# Side-chain changes in a minibinder against a peptidase inhibitor family I36 protein

The target was a protein of peptidase inhibitor family I36, or possibly one domain of it.

Target sequence: MRLRSALLAALGAALLTATTPASASAATGQFRYDYVTEEGYEATGFLNSPPSGRCIDLPGVGEDNPQPGHSPKNRTDAPATVFTDANCEGSSFTLRPRTGGASERLKVRSVVFN

Starting binder sequence: MIILYRILRELRRKYSDYEVLYAIERYDDGTLVRVVVVIRNGEKKYYLIILKKDENGKPRLYEYYSENAEDLIKYLQ

Folding the sequences together gives this model.
């Protein structure tokens, strides 16, 4: 079998055997945000099926990155409350389920889904 | 290689217990790097990192995060 197919099968098996049912609930869908990496790459982050009820620090936009995330789009089935600071601190704004979104003026470093 | 090395160095700085499940640099379809990582420090956090050229030929990074591995498998096919 080809290397690509073997790697995908190995990743699938490892992921399945490593899964643990820890979260009681999760939002269905995807949450996205844009940012710029410390190296200067333009980037888009995606949270797939994020857990509900606990704070999620957005990958790539921790406080060690001087630029926060921005332009969040909520395509999950749950309201998403975004925060200017890590650990769901600072100013907040709640995006509607499925259609919620904001412009680059809304700066984000963390989110919670309820 | 240099991009992959940078990603792995960053992971070593942030996490003490992680595993790289898949990492390839350069694809013929314009993809430069594809990396799948699991963090095993108490909770399983899965990252799929794709660096590819956008429509203007500039590299753009796409980072997918999930706590469920099944949510990321579809992006590998």

All structures and changes in binding described here were predicted by computation, and none was measured.

## 1. P59F + R60L

Changing these neighbours in the binder's fourth strand had a negative predicted effect, so the starting sequence remained the working design. Binder P59 had rested against target Y41. Binder R60 had formed salt bridges with target D34 and E42 and a hydrogen bond with T44, all beyond the ability of a leucine side chain. That loss may have mattered, but the variant could not be placed reliably on the target, and neither change was tested alone.

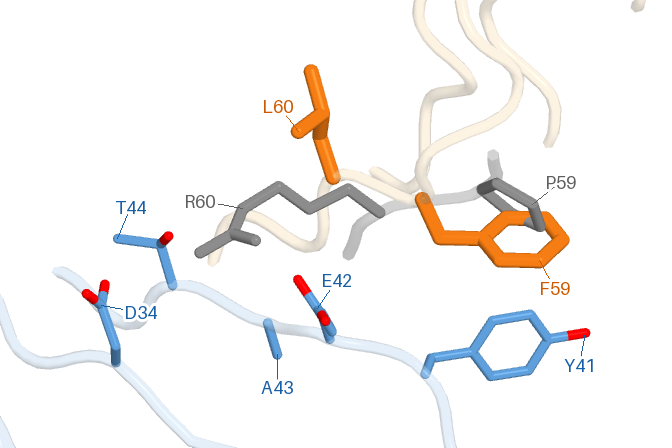
P59F + R60L laid onto the earlier design's pose, with old side chains in gray, new ones in orange, and target D34, Y41, E42, A43 and T44 in blue. These views use one predicted model apiece and draw its polar contacts as dashes; some don't hold up in repeat predictions, and the text doesn't count them.

## 2. E63Y

The predicted effect of E63Y, further along the fourth strand, was positive, and the change entered the working design. Both residues made backbone hydrogen bonds with target T44 and F46, pairing strand with strand. Glutamate had also hydrogen-bonded to target Y35, whereas tyrosine lay against target P59 and G60. An aromatic ring offers a broad face to proline and to the exposed backbone of glycine, which probably outweighed the lost bond. Elsewhere, binder R6 gained a salt bridge with target E38, while binder R60 lost its bridge to target E42.

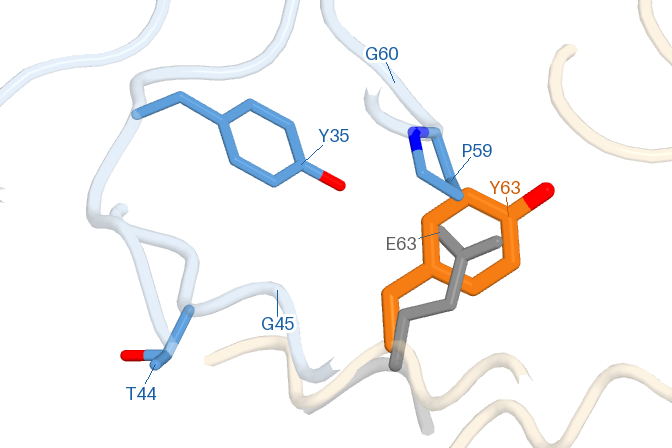
E63Y with target Y35, T44, G45, P59 and G60.

## 3. I3V

Shortening this side chain in the binder's first helix had a positive predicted effect, and I3V was carried forward alongside E63Y. Isoleucine had touched only target T37, while valine met T37, E39 and Y41. Both are branched and nonpolar, so the smaller residue may simply have let the helix settle more snugly against this patch.

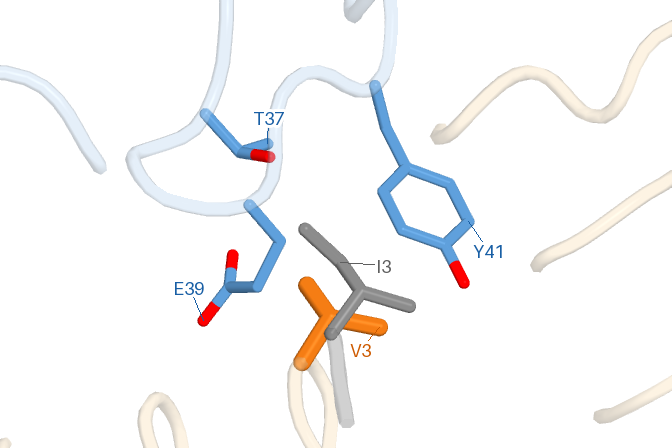
I3V beside target T37, E39 and Y41.

## 4. R40A

For R40A, in the binder's second strand, the predicted effect was negative, and the change was dropped. Arginine had only grazed target A14, and alanine made no lasting contact. A salt bridge even appeared between binder R60 and target D34, so the contacts did not explain the decline.

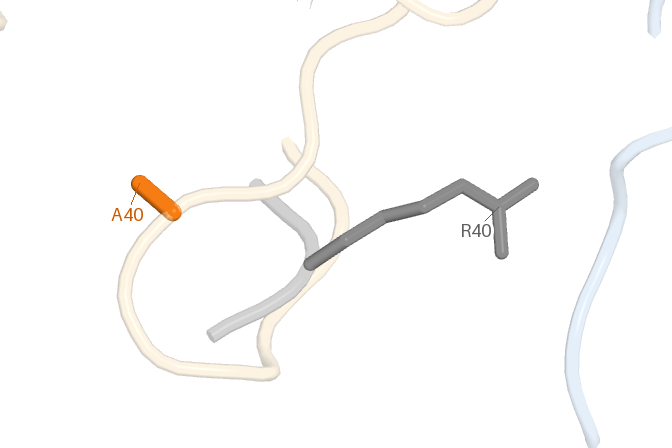
R40A with the old binder laid onto the new pose and no target residue near enough to draw.

## 5. P59V

P59V, in the fourth strand, was predicted to be about neutral and was not adopted. Valine kept proline's contact with target Y41, suggesting that either compact nonpolar side chain could sit against that ring. Binder L51 lost touch with target Y41, and binder R60 with target E42 and T44, at no evident net cost.

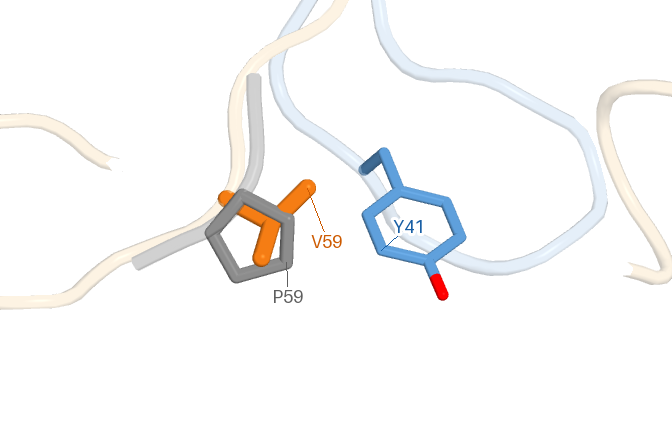
P59V next to target Y41.

## 6. K44E

Reversing this charge in the binder's third strand had a strongly negative predicted effect, so lysine stayed. It had only brushed target T20 and P21, and glutamate found no steady partner. Further away, binder V3 lost its contact with target T37, binder R6 lost its salt bridge with target E38, and binder R26 came near the similarly charged target R4. The penalty may have arisen from these wider disturbances.

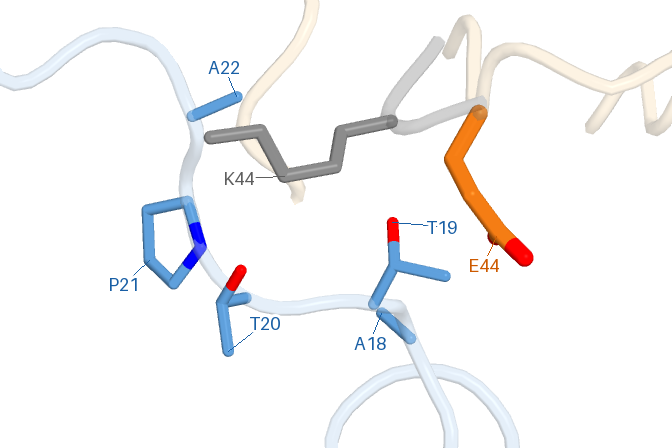
K44E with target A18, T19, T20, P21 and A22.

## 7. R26L

The predicted effect of R26L, in the binder's first strand, was strongly negative, and the working design kept arginine. Neither side chain held a consistent contact with the target, leaving the result unexplained. The salt bridge between binder R60 and target D34 appeared again, a reminder that an extra ion pair need not mean a better design.

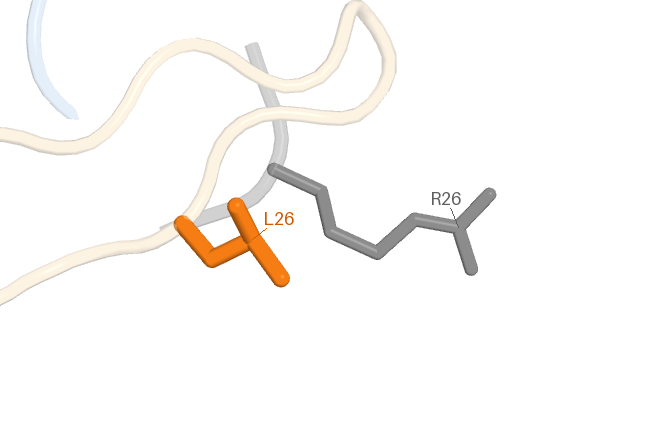
R26L with the old binder overlaid on the new pose and no target residue within drawing range.

## 8. K58Y + Y64F

Together, these fourth-strand changes had a negative predicted effect, and both were discarded. Binder position 58 had no persistent target contact before or after, and phenylalanine at 64 leaned on target F46 just as tyrosine had. The contacts offered no explanation, and the cost could not be assigned to either change.

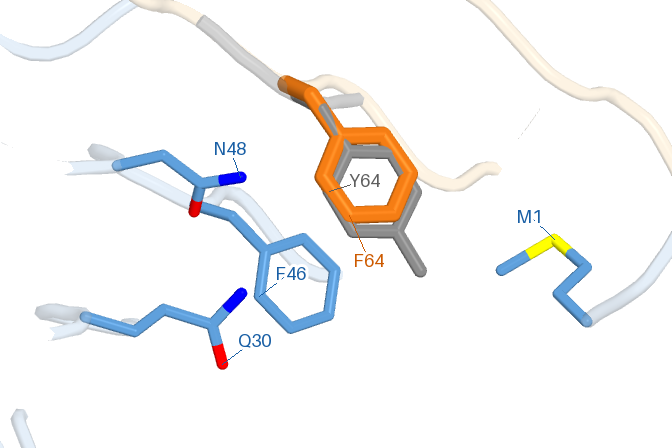
Y64F among target M1, Q30, F46 and N48.

## 9. Y46E

Y46E, in the binder's third strand, was strongly negative in its predicted effect and was rejected. Tyrosine had lain against L15 in a nonpolar helical stretch of the target. With glutamate, no dependable binding arrangement emerged. A carboxylate is costly to remove from water and gains little beside leucine, which plausibly made it a poor substitute for the ring.

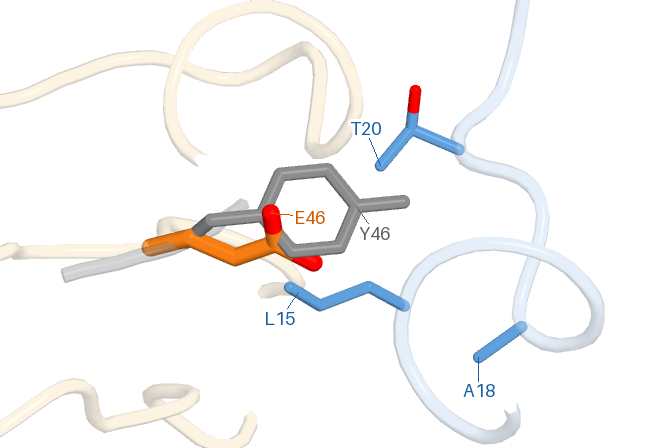
Y46E near target L15, A18 and T20.

## 10. Y63L + E67Q

This pair, in the fourth strand and the following loop, gave a negative predicted effect and was not kept. Leucine preserved the backbone pairing and the contact with target P59 but did not reach G60. Glutamine stayed against target P51 but, being uncharged, lost the salt bridge to target R54. The binder also shifted, and its V3 and R6 no longer nestled against target E39. Either change could have been responsible.

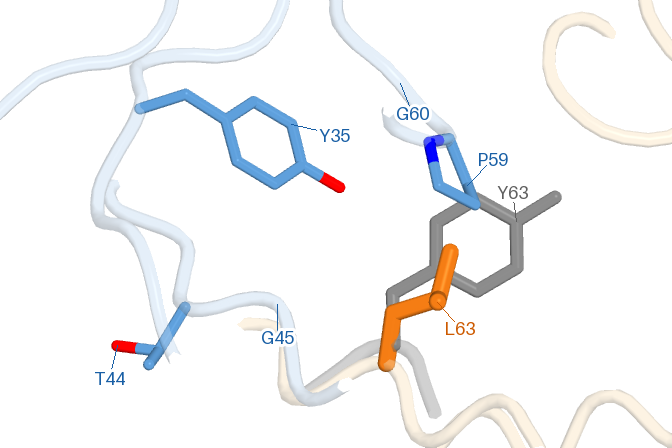
Y63L with target Y35, T44, G45, P59 and G60.

## 11. Y63E

Returning binder position 63 to glutamate produced a large negative predicted effect, so tyrosine was retained. The hydrogen bond to target Y35 came back and the backbone pairing held, but contact with target P59 and G60 disappeared. The binder moved, drawing its V3 away from target T37 and E39. This reversal supported the idea that covering the target loop was worth more than the polar bond.

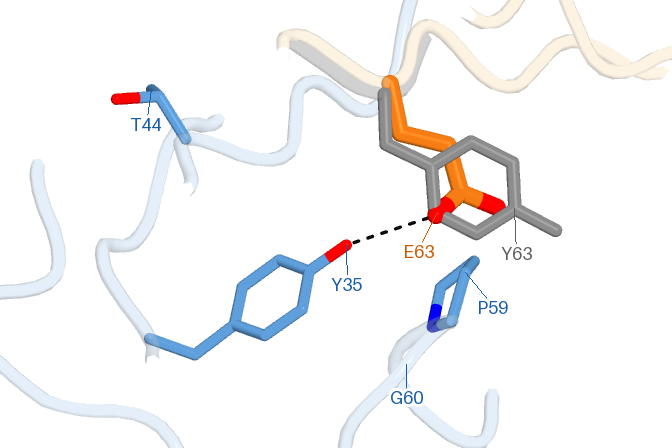
Y63E alongside target Y35, T44, P59 and G60.

## 12. Y63W + Y65F

The predicted effect of exchanging these fourth-strand aromatics was strongly negative, and the working design stood. Binder Y63 had covered target P59 and G60, while binder Y65 had touched target L47 and paired through its backbone with target F46 and N48. The variant's position on the target was too uncertain to assign new contacts. Tryptophan may have been too bulky, or the hydroxyl at 65 may have mattered.

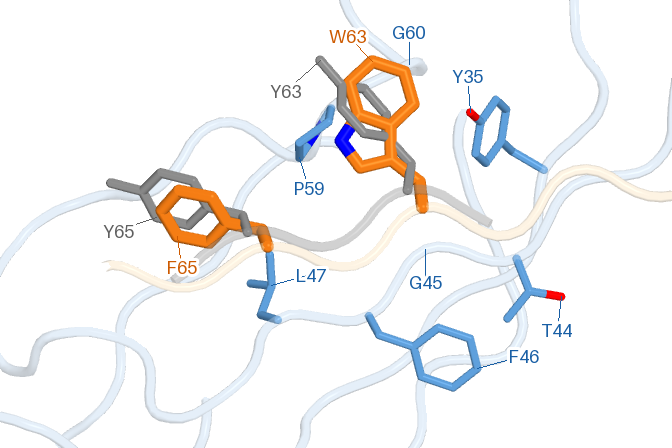
Y63W + Y65F with target residues including Y35, F46, L47, P59 and G60.

## 13. K44E + Y63W

Combining these third- and fourth-strand changes had a strongly negative predicted effect, and neither was carried forward. No trustworthy model of the complex resulted, so it was unclear what became of the light contact of binder K44 with target T20 and P21, or of the cover over target P59 and G60. Since K44E had been very damaging alone, this variant said little about tryptophan itself.

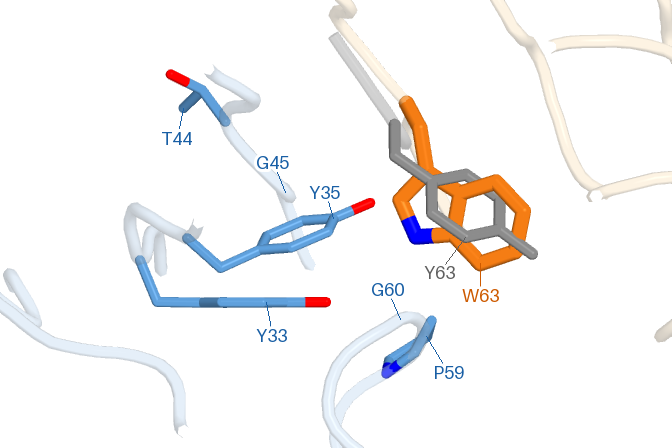
Y63W with target Y33, Y35, T44, G45, P59 and G60.

## 14. R6T + R13P

For these changes in the binder's first helix, the predicted effect was large and negative, and both arginines stayed. Binder R6 had formed salt bridges with target E38 and E39, whereas the short, neutral threonine merely skimmed E39. Binder R13 had only marginal contact with target D64, and proline had no stable contact, but proline can also disrupt a helix. The binder shifted, and its V3 lost target T37, E39 and Y41. Lost charge pairing, a distorted helix or both could account for this.

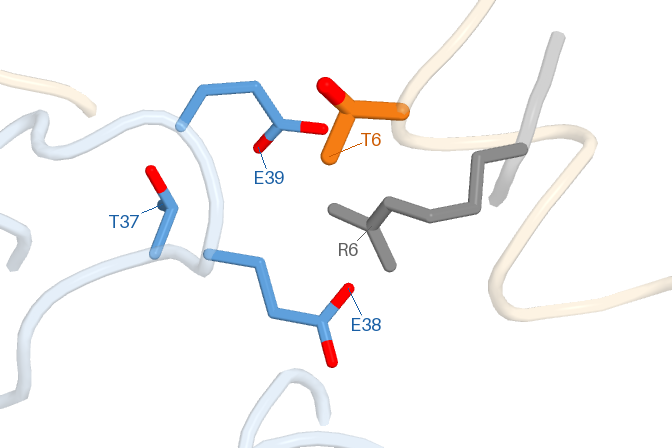
R6T beside target T37, E38 and E39.

## 15. Y63I

Isoleucine at this fourth-strand position had a negative predicted effect and was set aside. It kept the backbone bonds to target T44 and F46 and touched target Y35 and P59, but missed G60. The binder shifted, gaining a salt bridge from its K14 to target D57 and contacts from its V33 and V35 to target L7, yet these did not compensate. As with leucine, nonpolar character seemed insufficient without tyrosine's flat shape and reach.

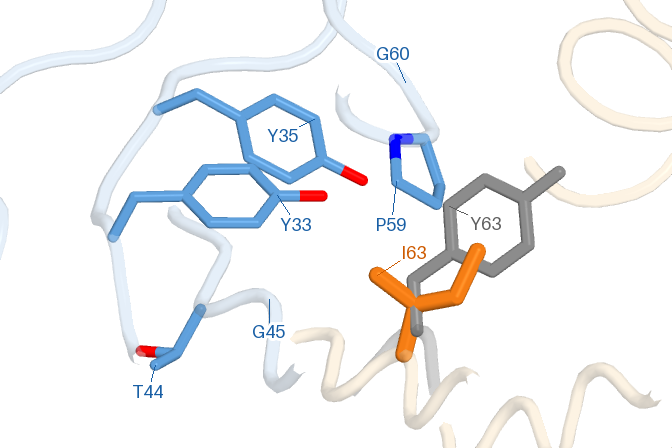
Y63I among target Y33, Y35, T44, G45, P59 and G60.

## 16. E10K + L21K

Placing lysines in the first helix and first strand had a positive predicted effect, and both joined the working design. Binder E10 had sat near target E38 and D64, all negatively charged, and lysine turned that likely repulsion into salt bridges with both. Binder L21 had rested on target A10 and L11, while K21 only just reached A13. Binder A23 and E25 gained contact with target A6, and binder R6 gave up target E38. The charge reversal was the more obvious explanation, but neither change was tested alone.

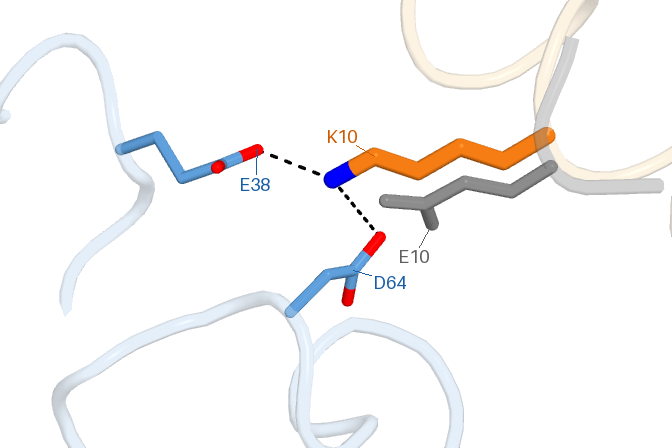
E10K with target E38 and D64.

## 17. D71E

Lengthening this acidic residue in the binder's second helix left predicted binding about unchanged, and aspartate was kept. Glutamate preserved the hydrogen bonds with target N48 and S49 and added close contact with S49, while binder E70 came against target A18. The site apparently accepted either length.

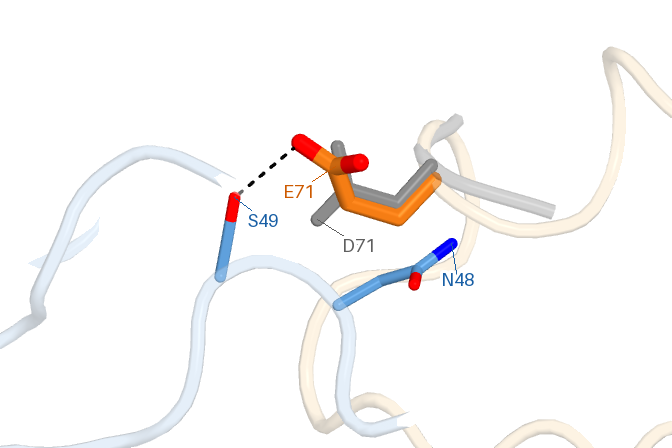
D71E next to target N48 and S49.

## 18. K10R

The predicted effect of K10R, in the first helix, was essentially neutral, so lysine remained. Arginine formed the same salt bridges with target E38 and D64 and also lay against D64, while binder E25 lost some contact with target R4 and A6. The tie suggested that either positive side chain could serve this acidic patch.

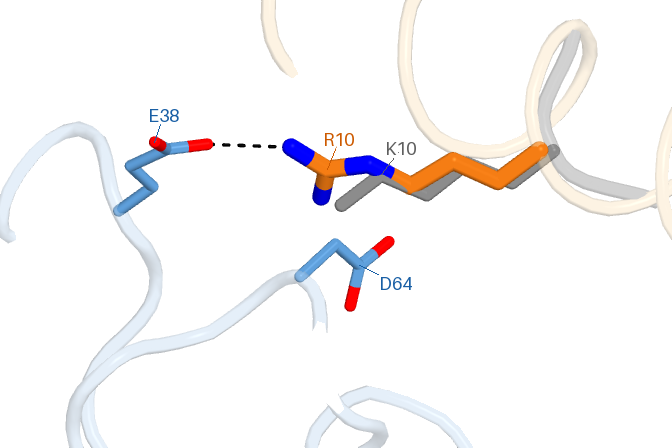
K10R beside target E38 and D64.

## The final design and what this target wants

Variant 16 was the best design overall, carrying I3V + E10K + L21K + E63Y. Its predicted binding was far better than that of the starting design, and its interface was modelled with confidence.

Final binder sequence: MIVLYRILRKLRRKYSDYEVKYAIERYDDGTLVRVVVVIRNGEKKYYLIILKKDENGKPRLYYYYSENAEDLIKYLQ

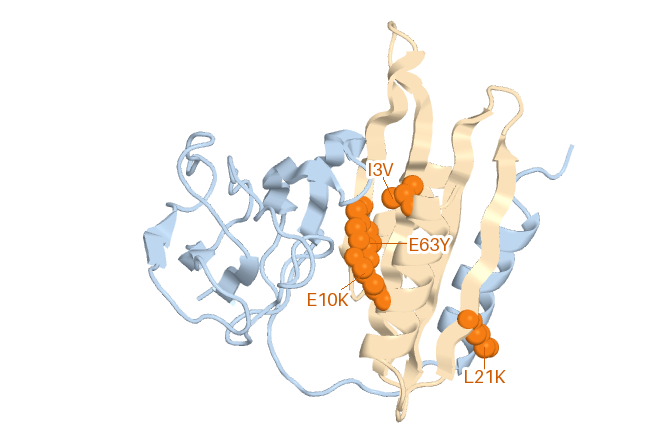
The whole final complex, with the target in pale blue, the binder in pale orange and the side chains that differ from the start as orange spheres.

The predictions favored a binder whose fourth strand paired with the target, through backbone bonds from binder L61, Y63 and Y65 to target E42, T44, F46 and N48. At binder position 63 they preferred tyrosine, which covered target P59 and G60, to glutamate or isoleucine. Leucine and tryptophan also fared poorly, though only in combination with other changes.

Along the binder's first helix, the favored pattern was a small nonpolar V3 against target T37, E39 and Y41, followed by positive charges facing acidic target loops: R6 toward E39, and lysine or arginine at 10 toward E38 and D64. Binder A23, V33, V35 and Y46 supplied nonpolar surface for the target helix around L7 and L11, and binder E67 paired with target R54. Binder position 59 tolerated proline or valine, and position 71 either acidic residue.

The predictions argued against glutamate at binder positions 44 and 46, which faced the target helix in the final model, and against removing the charge at 6 while putting proline at 13. They also favored keeping binder R26 and R40, whose replacement was costly even though they made little or no contact with the target.